# Antibody edits at the surface of a Streptomyces DUF7683 protein

The starting design is an antibody Fv set against a DUF7683 domain-containing protein from Streptomyces. Its heavy-chain loops meet a target loop, adjoining helices and a strand, while its light-chain loops lie across strands and nearby loops.

Target sequence: MKYVVVSYDKVSEAVEEETDVSSVGAERLAELIGVPVERLVDAYPLEERHRAALSAWAGLTFAADVYDYFLEVEAD

Starting design: VH: EVQLVQSGAEVKKPGESLKISCKGSGYTFTDDAIGWVRQMPGKGLEWMGMILVSELNTYYSEKFKVQVTISADKSISTAYLQWSSLKASDTAMYYCARINFYDYPQTDYWGQGTLVTVSS VL: DIVMTQTPLSLSVTPGQPASISCRSSQSLERIGGGHNLHWYLQKPGQSPQLLIYELSKRFSGVPDRFSGSGSGTDFTLKISRVEAEDVGVYYCMQLDRFHATFGQGTKVEIK

Backbone model:
């Protein structure tokens, strides 16, 4: 499995961008979300504290006034 | 101990405005979302939309997108559903429900419902 | 939009007998990793809906083990192994995905 940050336009709800964050590690991502790693299988809304951590760990840039962001799981 | 308590029944006329409320207790209100569900008399459940309370992000089903406004006041742990101009076809039971995105996204707890009657 | 279709729409059951309710989705509800965003609710007469089964087959707190959920992809089933008087009401399947949810039409279960 790989983990991605997906941006959705707040008006259209269309996917704008997908960014692979699997290099952060499943355990760190699970701790950030607050679920056991074996349950990190859904789409999770990313709040400010989540986005701040991902910016620090993976260099992501967020425009939260324009997009909603989710952490999602994809097949390899 | 999780509870969602909704405002009382309303009897209104077409063209009037209305704002109904849903107060959450027994959990951290800003951690979860609140969804709104309509049930017309004798009919099934219809999803209207939801609010992610922490940043007040709202999402509407297409059917309701311009019909209602969903909002929340974090300071009093309360979500709202609002009409600017009611129609007779808005006569229904309205439920709020908590959405827990962090334990398999579902609506685990529901309010008692608010009956809205719109008649001339 | 994902359409959820329930059958039957009405079911009359002798007390102590099994009941089975089907739900079909217009798109697969299977997530990567094998989970399903499929939930079941019961609305007893005069009451709010209550969660019975979440994530396809997980019973919510306090739900008796005579209730079970199964299925995969687009076809799902709720079973009640022995119907009791307190089980009367309308059963709904529901999916929730990120921004939107969809309910089935409901299945009314009565005791005959």
């Amino acid at each position: 499995m790989k983990y991605v940050v997906v941006s959705y336009d707040k008006v259209s709800e269309a996917v704008e961008e997908e960014t692979d964050v699997s290099s952060v590690g499943a355990e760190r991502l699970a701790e950030l979300i607050g679920v056991p790693v074996e349950r990190l299988v859904d789409a999770y809304p990313l709040e400010e504290r989540h986005r701040a951590a991902l910016s620090a760990w993976a260099g992501l840039t967020f425009a939260a006034d324009v997009y909603d962001y989710f952490l999602e799981v994809e097949a390899d | 101990e999780v509870q969602l308590v909704q405002s009382g029944a309303e009897v209104k006329k077409p063209g009037e405005s209305l704002k109904i409320s849903c107060k959450g207790s027994g959990y951290t209100f800003t951690d979860d979302a609140i969804g709104w569900v309509r049930q017309m008399p004798g009919k099934g459940l219809e999803w209207m939309g939801m609010i992610l309370v922490s940043e007040l992000n709202t999402y509407y089903s297409e059917k309701f997108k311009v019909q209602v406004t969903i909002s929340a006041d974090k300071s009093i742990s309360t979500a709202y559903l609002q009409w600017s101009s009611l129609k007779a076809s808005d006569t229904a039971m309205y439920y709020c429900a908590r959405i827990n995105f962090y334990d398999y996204p579902q609506t685990d707890y529901w309010g008692q419902g608010t009956l809205v009657t719109v008649s001339s | 939009d994902i359409v959820m279709t329930q059958t039957p729409l009405s079911l009359s059951v002798t007390p102590g007998q099994p009941a089975s309710i089907s739900c079909r989705s217009s798109q697969s509800l299977e997530r990567i990793g094998g989970g399903h965003n499929l939930h079941w609710y019961l609305q007893k007469p005069g009451q709010s809906p209550q969660l019975l089964i979440y994530e396809l087959s997980k019973r919510f707190s306090g739900v008796p083990d005579r209730f079970s959920g199964s299925g995969s992809g687009t076809d799902f089933t709720l079973k009640i192994s022995r119907v009791e008087a307190e089980d009367v009401g309308v059963y709904y399947c529901m999916q929730l995905d990120r921004f939107h949810a969809t309910f089935g039409q409901g299945t009314k279960v009565e005791i005959k």

Numbering is sequential along each chain. All structures and outcomes here are computed, and none was measured in a lab.

## Light-chain R98Y

Light-chain R98 forms a salt bridge with target E72, hydrogen-bonds to Y8 and rests against A43 and F70. What does tyrosine do here?

It is predicted to diminish binding sharply. The mutant cannot be placed reliably, so its contacts are unknown, though losing the charge is a plausible cause.

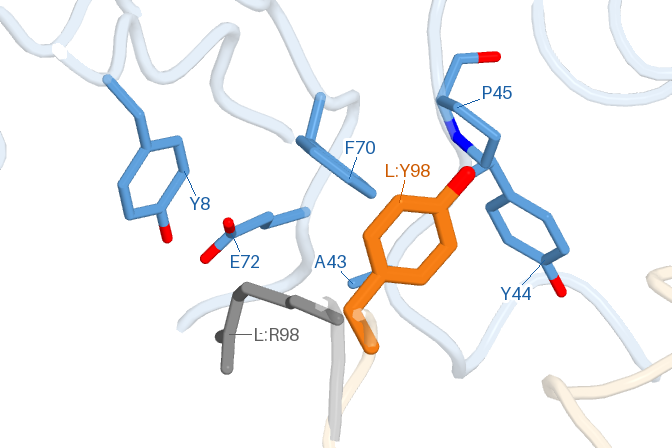
Light-chain R98Y is overlaid on the earlier pose, with the old side chain gray, the new one orange and target residues, including Y8 and E72, blue. Throughout, dashed lines are the polar contacts of just the one model drawn; a bond that most other predictions lack is treated as absent in the text.

## Light-chain I32P

Light-chain I32 lies against both ends of the target, at M1, V73, E74 and A75. How does proline compare?

Proline is predicted to boost binding, making this mutant the running best. It touches the same residues, while nearby heavy-chain Y104 gains a hydrogen bond to target D42 and heavy-chain P105 loses contact there. The ring may favor a suitable loop shape.

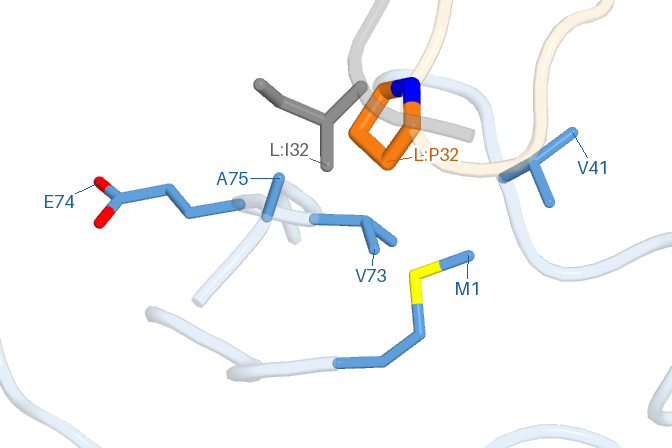
Light-chain I32P is shown with target M1, V73, E74 and A75.

## Heavy-chain E55I / light-chain F99G

Heavy-chain E55 pairs with target R51 and hydrogen-bonds to the E48 backbone, while light-chain F99 leans on target F70. What follows from isoleucine and glycine?

Predicted binding is greatly diminished, and no dependable pose emerges. Isoleucine cannot make glutamate's polar bonds and glycine has no ring to pack, so either edit could be responsible.

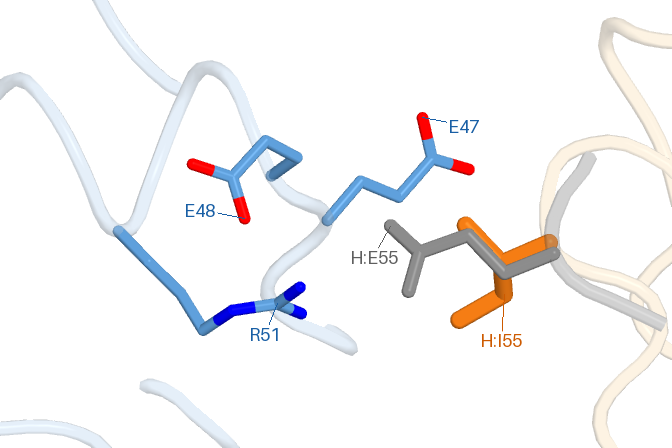
Heavy-chain E55I is overlaid on the earlier pose beside target E47, E48 and R51.

## Heavy-chain E55D

Heavy-chain E55 reaches target R51 and the E48 backbone. What happens with the same charge on a shorter side chain?

The edit is predicted to diminish binding. Aspartate only grazes target E47 and R51, suggesting that reach matters as well as charge.

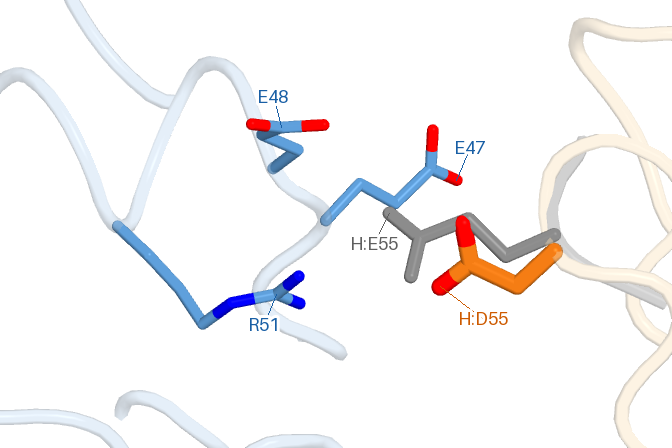
Heavy-chain E55D appears with target E47, E48 and R51.

## Heavy-chain S54D/Y102R

Heavy-chain S54 hydrogen-bonds to target E47. Heavy-chain Y102 nestles among target I33, Y44, P45 and H50, bonding to the P45 backbone. How do two charged replacements fare?

Together they diminish predicted binding. Arginine pairs with target E47 but retains only I33 of tyrosine's partners, and aspartate puts a negative charge beside E47. Lost packing and repulsion may both contribute.

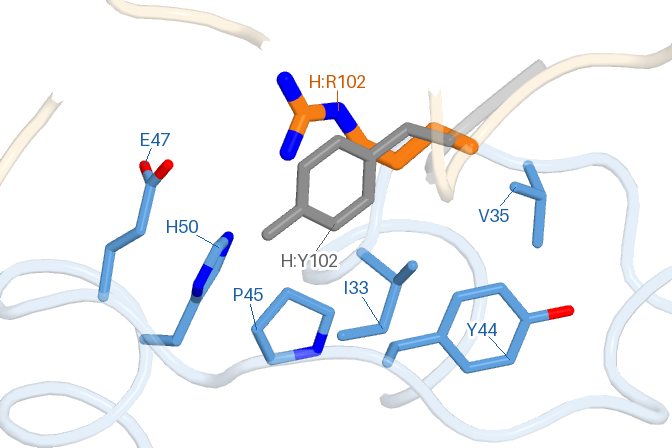
Heavy-chain Y102R is shown among target I33, Y44, P45, E47 and H50.

## Light-chain N37S

Light-chain N37 only brushes target D42. Does a smaller polar residue make a difference?

Serine is predicted to diminish binding. It has no lasting target contact, and two heavy-chain tyrosines lose interactions: Y102 with target P45 and H50, and Y104 with D42. Asparagine may help position the neighboring heavy-chain loop.

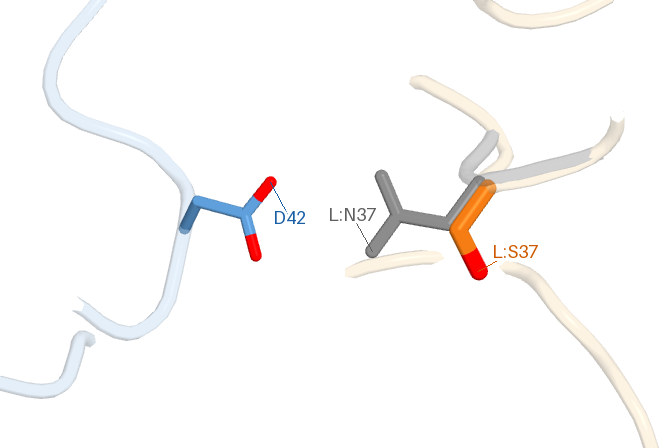
Light-chain N37S is drawn with target D42.

## Heavy-chain D32N/D108A

Neither heavy-chain D32 nor D108 touches the target consistently. What comes of neutralizing both?

Predicted binding gets a boost, and both edits join the running best. The new residues also lack steady contacts, but heavy-chain D31 now pairs with target R49, despite nearing E47. Shedding negative charge may suit this acidic target, though neither edit is tested alone.

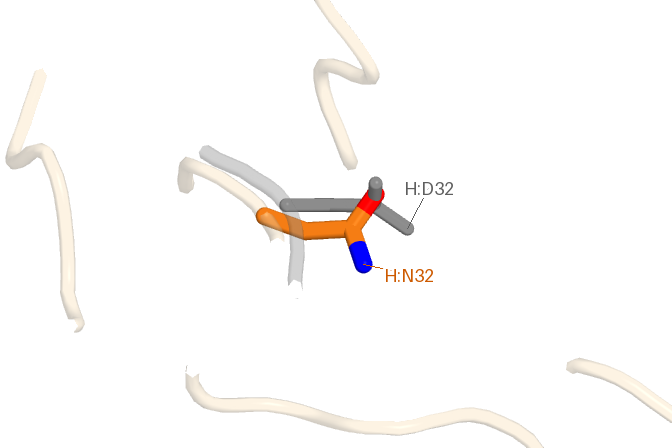
Heavy-chain D32N is shown with no target residue close enough to draw.

## Light-chain R98Y

In this running best, light-chain R98 still meets target Y8, A43, F70 and E72. How does tyrosine fare in the new setting?

Again it is predicted to diminish binding greatly. Tyrosine packs against the same residues and hydrogen-bonds to target Y8 and E72, but cannot form the salt bridge. A neutral hydrogen bond seems a poor substitute.

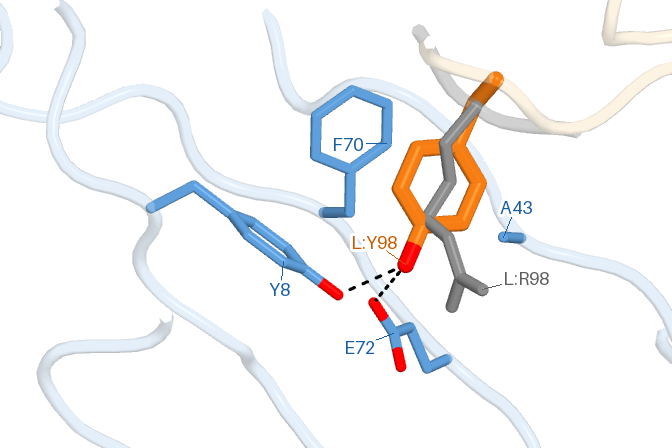
Light-chain R98Y appears among target Y8, A43, F70 and E72.

## Heavy-chain N57S

Heavy-chain N57 hydrogen-bonds to target K10 and D68. What does shortening it to serine do?

The edit is predicted to boost binding and enters the running best. Serine keeps the bond to target D68 and packs against K10, while heavy-chain Y59 gains contact with target E13. Other hydrogen bonds disappear, so the contacts do not clearly explain the gain.

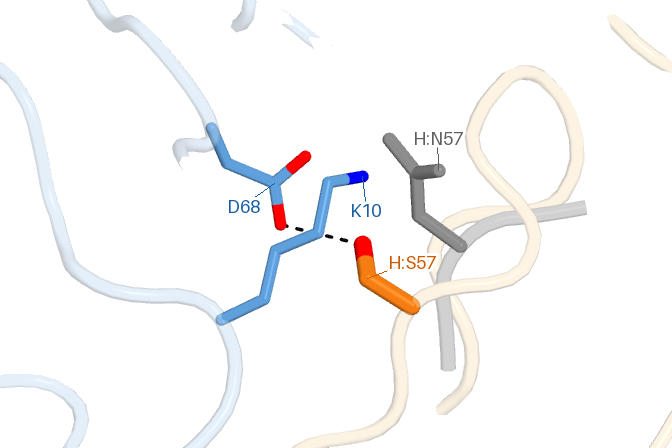
Heavy-chain N57S is shown with target K10 and D68.

## Heavy-chain Y59R/Y104F

Heavy-chain Y59 rests on target E13 and D68 and hydrogen-bonds to D68, while heavy-chain Y104 bonds to target D42. What if they become arginine and phenylalanine?

This mutant has diminished predicted binding. Arginine forms a salt bridge with target D68 and bonds to the D9 backbone, but phenylalanine scarcely reaches D42. The loss of either tyrosine's hydroxyl could outweigh the new bonds.

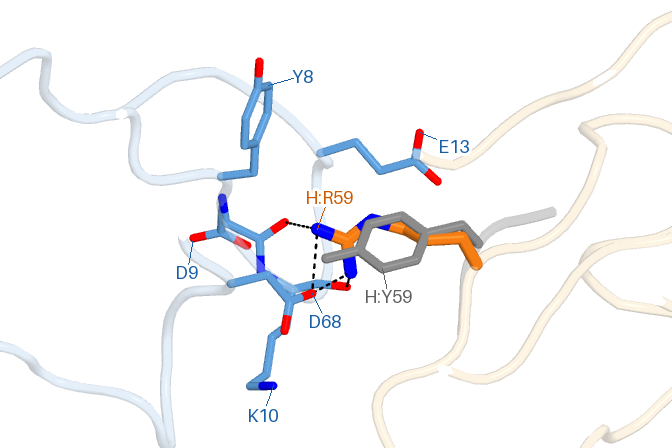
Heavy-chain Y59R is drawn with target D9, E13 and D68.

## Heavy-chain L52R/S57N

Heavy-chain L52 sits against target P45, and heavy-chain S57 contacts target K10 and D68. What happens with arginine at the first position and asparagine back at the second?

The pair is predicted to boost binding and becomes the running best. Arginine keeps the packing on target P45 and adds salt bridges to E47 and D68, while asparagine bonds to K10. Arginine is the likelier contributor, since serine was earlier preferred to asparagine, but its effect is not isolated.

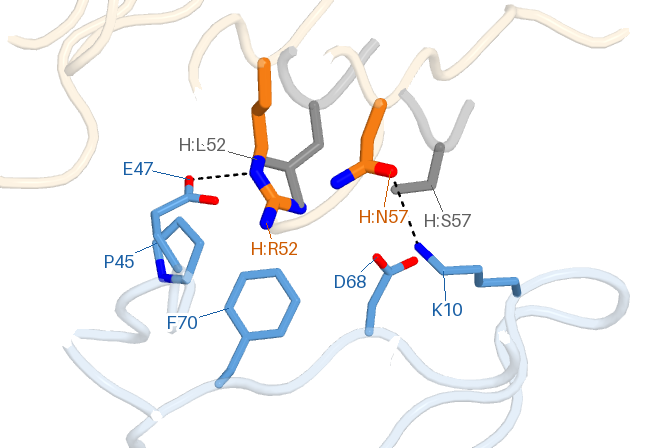
Heavy-chain L52R/S57N appears with target K10, P45, E47 and D68.

## Heavy-chain E55D

Heavy-chain E55 holds target R51 and the E48 backbone, but now lies close to the negative charges of E47 and E48. How does aspartate compare here?

It diminishes predicted binding. Aspartate pairs with target K10 instead and lands near acidic D68. As before, it seems too short to keep glutamate's partners.

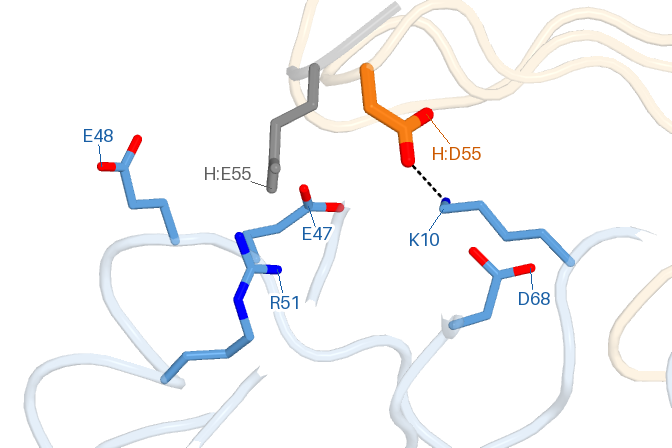
Heavy-chain E55D is shown with target K10, E48, R51 and D68.

## Light-chain R98W

Light-chain R98 bonds to target Y8 and E72 and lies along A43 and F70. What does tryptophan's broad ring do?

A steep drop in binding is predicted. Tryptophan packs against target A43, P45 and F70 but loses the bonds to Y8 and E72. As with tyrosine, aromatic surface apparently cannot replace the charge.

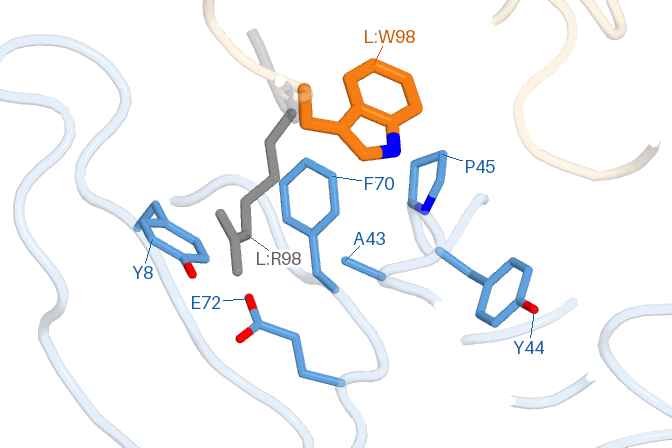
Light-chain R98W is drawn among target Y8, A43, P45, F70 and E72.

## Light-chain R31Y/P32Y

Light-chain R31 forms a salt bridge with target D42, and light-chain P32 touches target V73 and E74. How do two tyrosines fare?

Predicted binding is essentially unchanged, and the running best stays. Light-chain Y31 packs against target V41 and D42, while its neighbor adds contacts with target M1 and A75. Broader packing may offset the lost salt bridge and proline's rigidity.

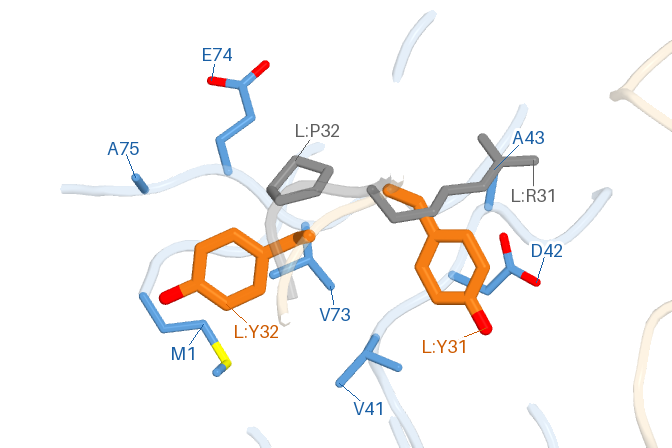
Light-chain R31Y/P32Y appears with target M1, V41, D42, V73 and E74.

## Heavy-chain S54T

Heavy-chain S54 rests against target E47. Does threonine's extra methyl group matter?

Binding is predicted to stay about level, so serine is retained. Threonine makes the same contact, suggesting that either small, neutral side chain fits.

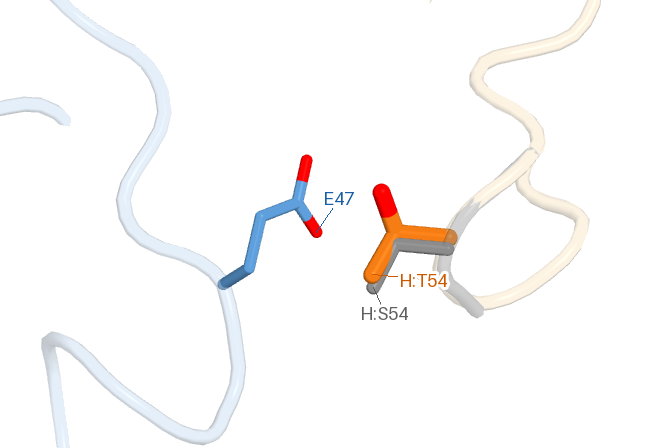
Heavy-chain S54T is shown beside target E47.

## Heavy-chain R52Y / light-chain G33K

Heavy-chain R52 touches target P45 and bridges E47 and D68, while light-chain G33 just skims target M1. What do tyrosine and lysine bring?

They are predicted to diminish binding. Lysine packs against target M1, V41 and V73 and bonds to Y3 and the L40 backbone, but tyrosine keeps only P45. The lost salt bridges probably dominate, although lysine could carry its own cost.

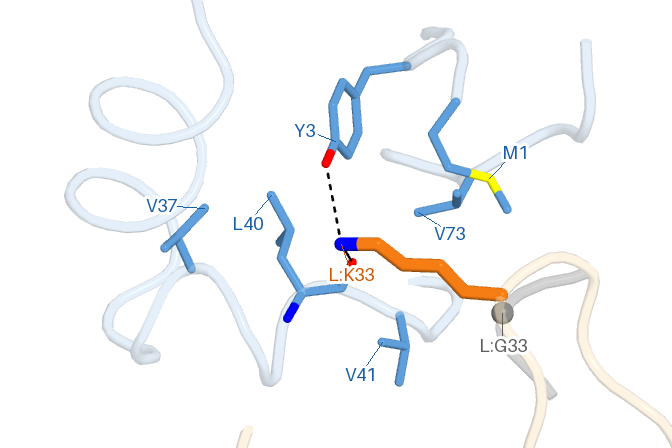
Light-chain G33K is drawn with target M1, Y3, L40, V41 and V73.

## Heavy-chain Y59F

Heavy-chain Y59 both packs against target D68 and hydrogen-bonds to it. What happens without its hydroxyl?

This small edit is predicted to diminish binding severely. Phenylalanine hardly meets target E13 or D68, and heavy-chain R52, S54 and E55 each lose a contact. The hydroxyl may anchor this whole loop.

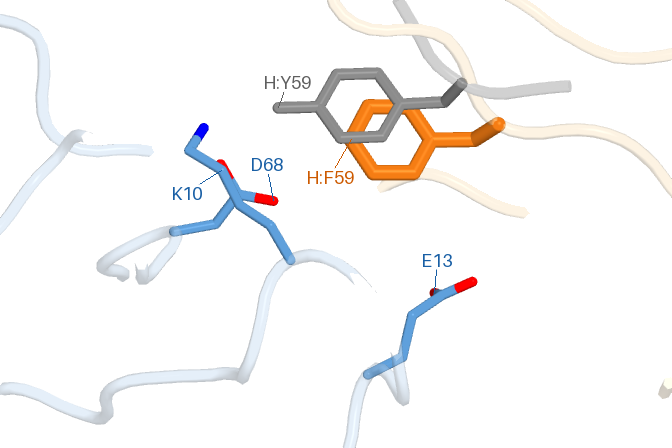
Heavy-chain Y59F appears with target K10, E13 and D68.

## Heavy-chain Y102R / light-chain R98K

Heavy-chain Y102 lies against target Y44, P45 and H50, while light-chain R98 bonds to target Y8 and E72. How do arginine and lysine compare?

Predicted binding is diminished. Lysine keeps the salt bridge to target E72 but loses the Y8 hydrogen bond. The new arginine leaves target Y44 and H50, nears positive R49 and pairs with E47, which heavy-chain R52 releases. The arginines may compete, though either edit could cause the loss.

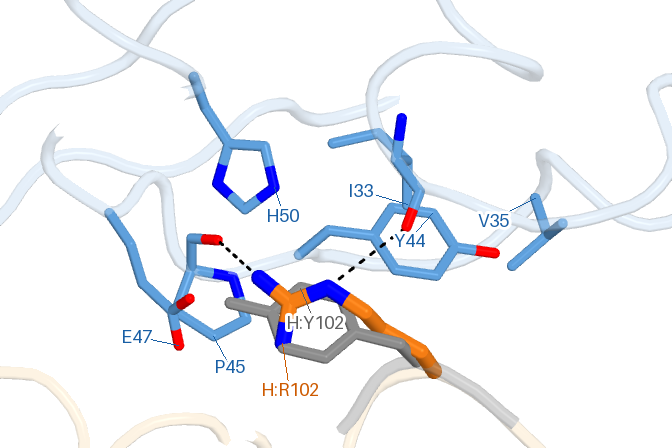
Heavy-chain Y102R is shown with target I33, Y44, P45, E47 and H50.

## The overall best

The best design carries light-chain I32P and heavy-chain D32N/L52R/D108A, with heavy-chain N57 as in the start. Together these edits are predicted to boost binding greatly over the starting design, and the modelled interface is confident.

Final design: VH: EVQLVQSGAEVKKPGESLKISCKGSGYTFTDNAIGWVRQMPGKGLEWMGMIRVSELNTYYSEKFKVQVTISADKSISTAYLQWSSLKASDTAMYYCARINFYDYPQTAYWGQGTLVTVSS VL: DIVMTQTPLSLSVTPGQPASISCRSSQSLERPGGGHNLHWYLQKPGQSPQLLIYELSKRFSGVPDRFSGSGSGTDFTLKISRVEAEDVGVYYCMQLDRFHATFGQGTKVEIK

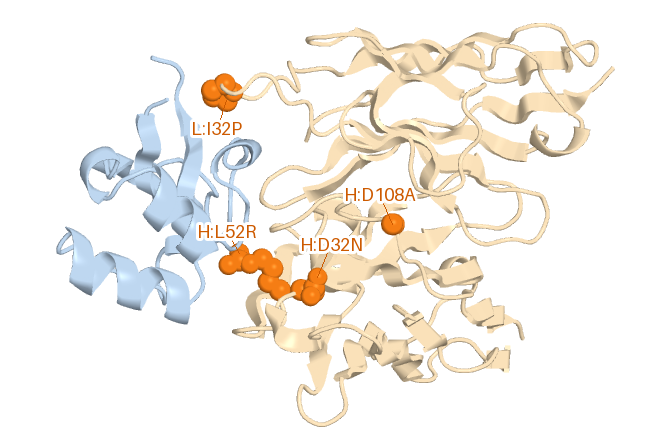
The whole final complex shows the target in pale blue and the binder in pale orange, with side chains that differ from the start as orange spheres.

## What this target wants

The predictions favor positive charge placed at specific target acids: light-chain R98 against target E72, and probably heavy-chain R52 between target E47 and D68. They also favor tyrosine at heavy-chain 59, with its hydroxyl on target D68, and glutamate at heavy-chain 55, long enough to reach target R51. Heavy-chain Y102 and Y104 and light-chain F99 appear worth keeping, though they are changed only in paired edits.

Around this core, the predictions prefer proline to isoleucine at light-chain 32, asparagine to serine at light-chain 37, and neutral residues at heavy-chain 32 and 108 taken together. Threonine at heavy-chain 54 is tolerated, as are paired tyrosines at light-chain 31 and 32.

They argue against aromatic rings at light-chain 98, removing the heavy-chain Y59 hydroxyl and shortening heavy-chain E55. A new salt bridge is no guarantee either: every mutant with arginine at heavy-chain 59 or 102 forms one, yet is predicted to bind less well.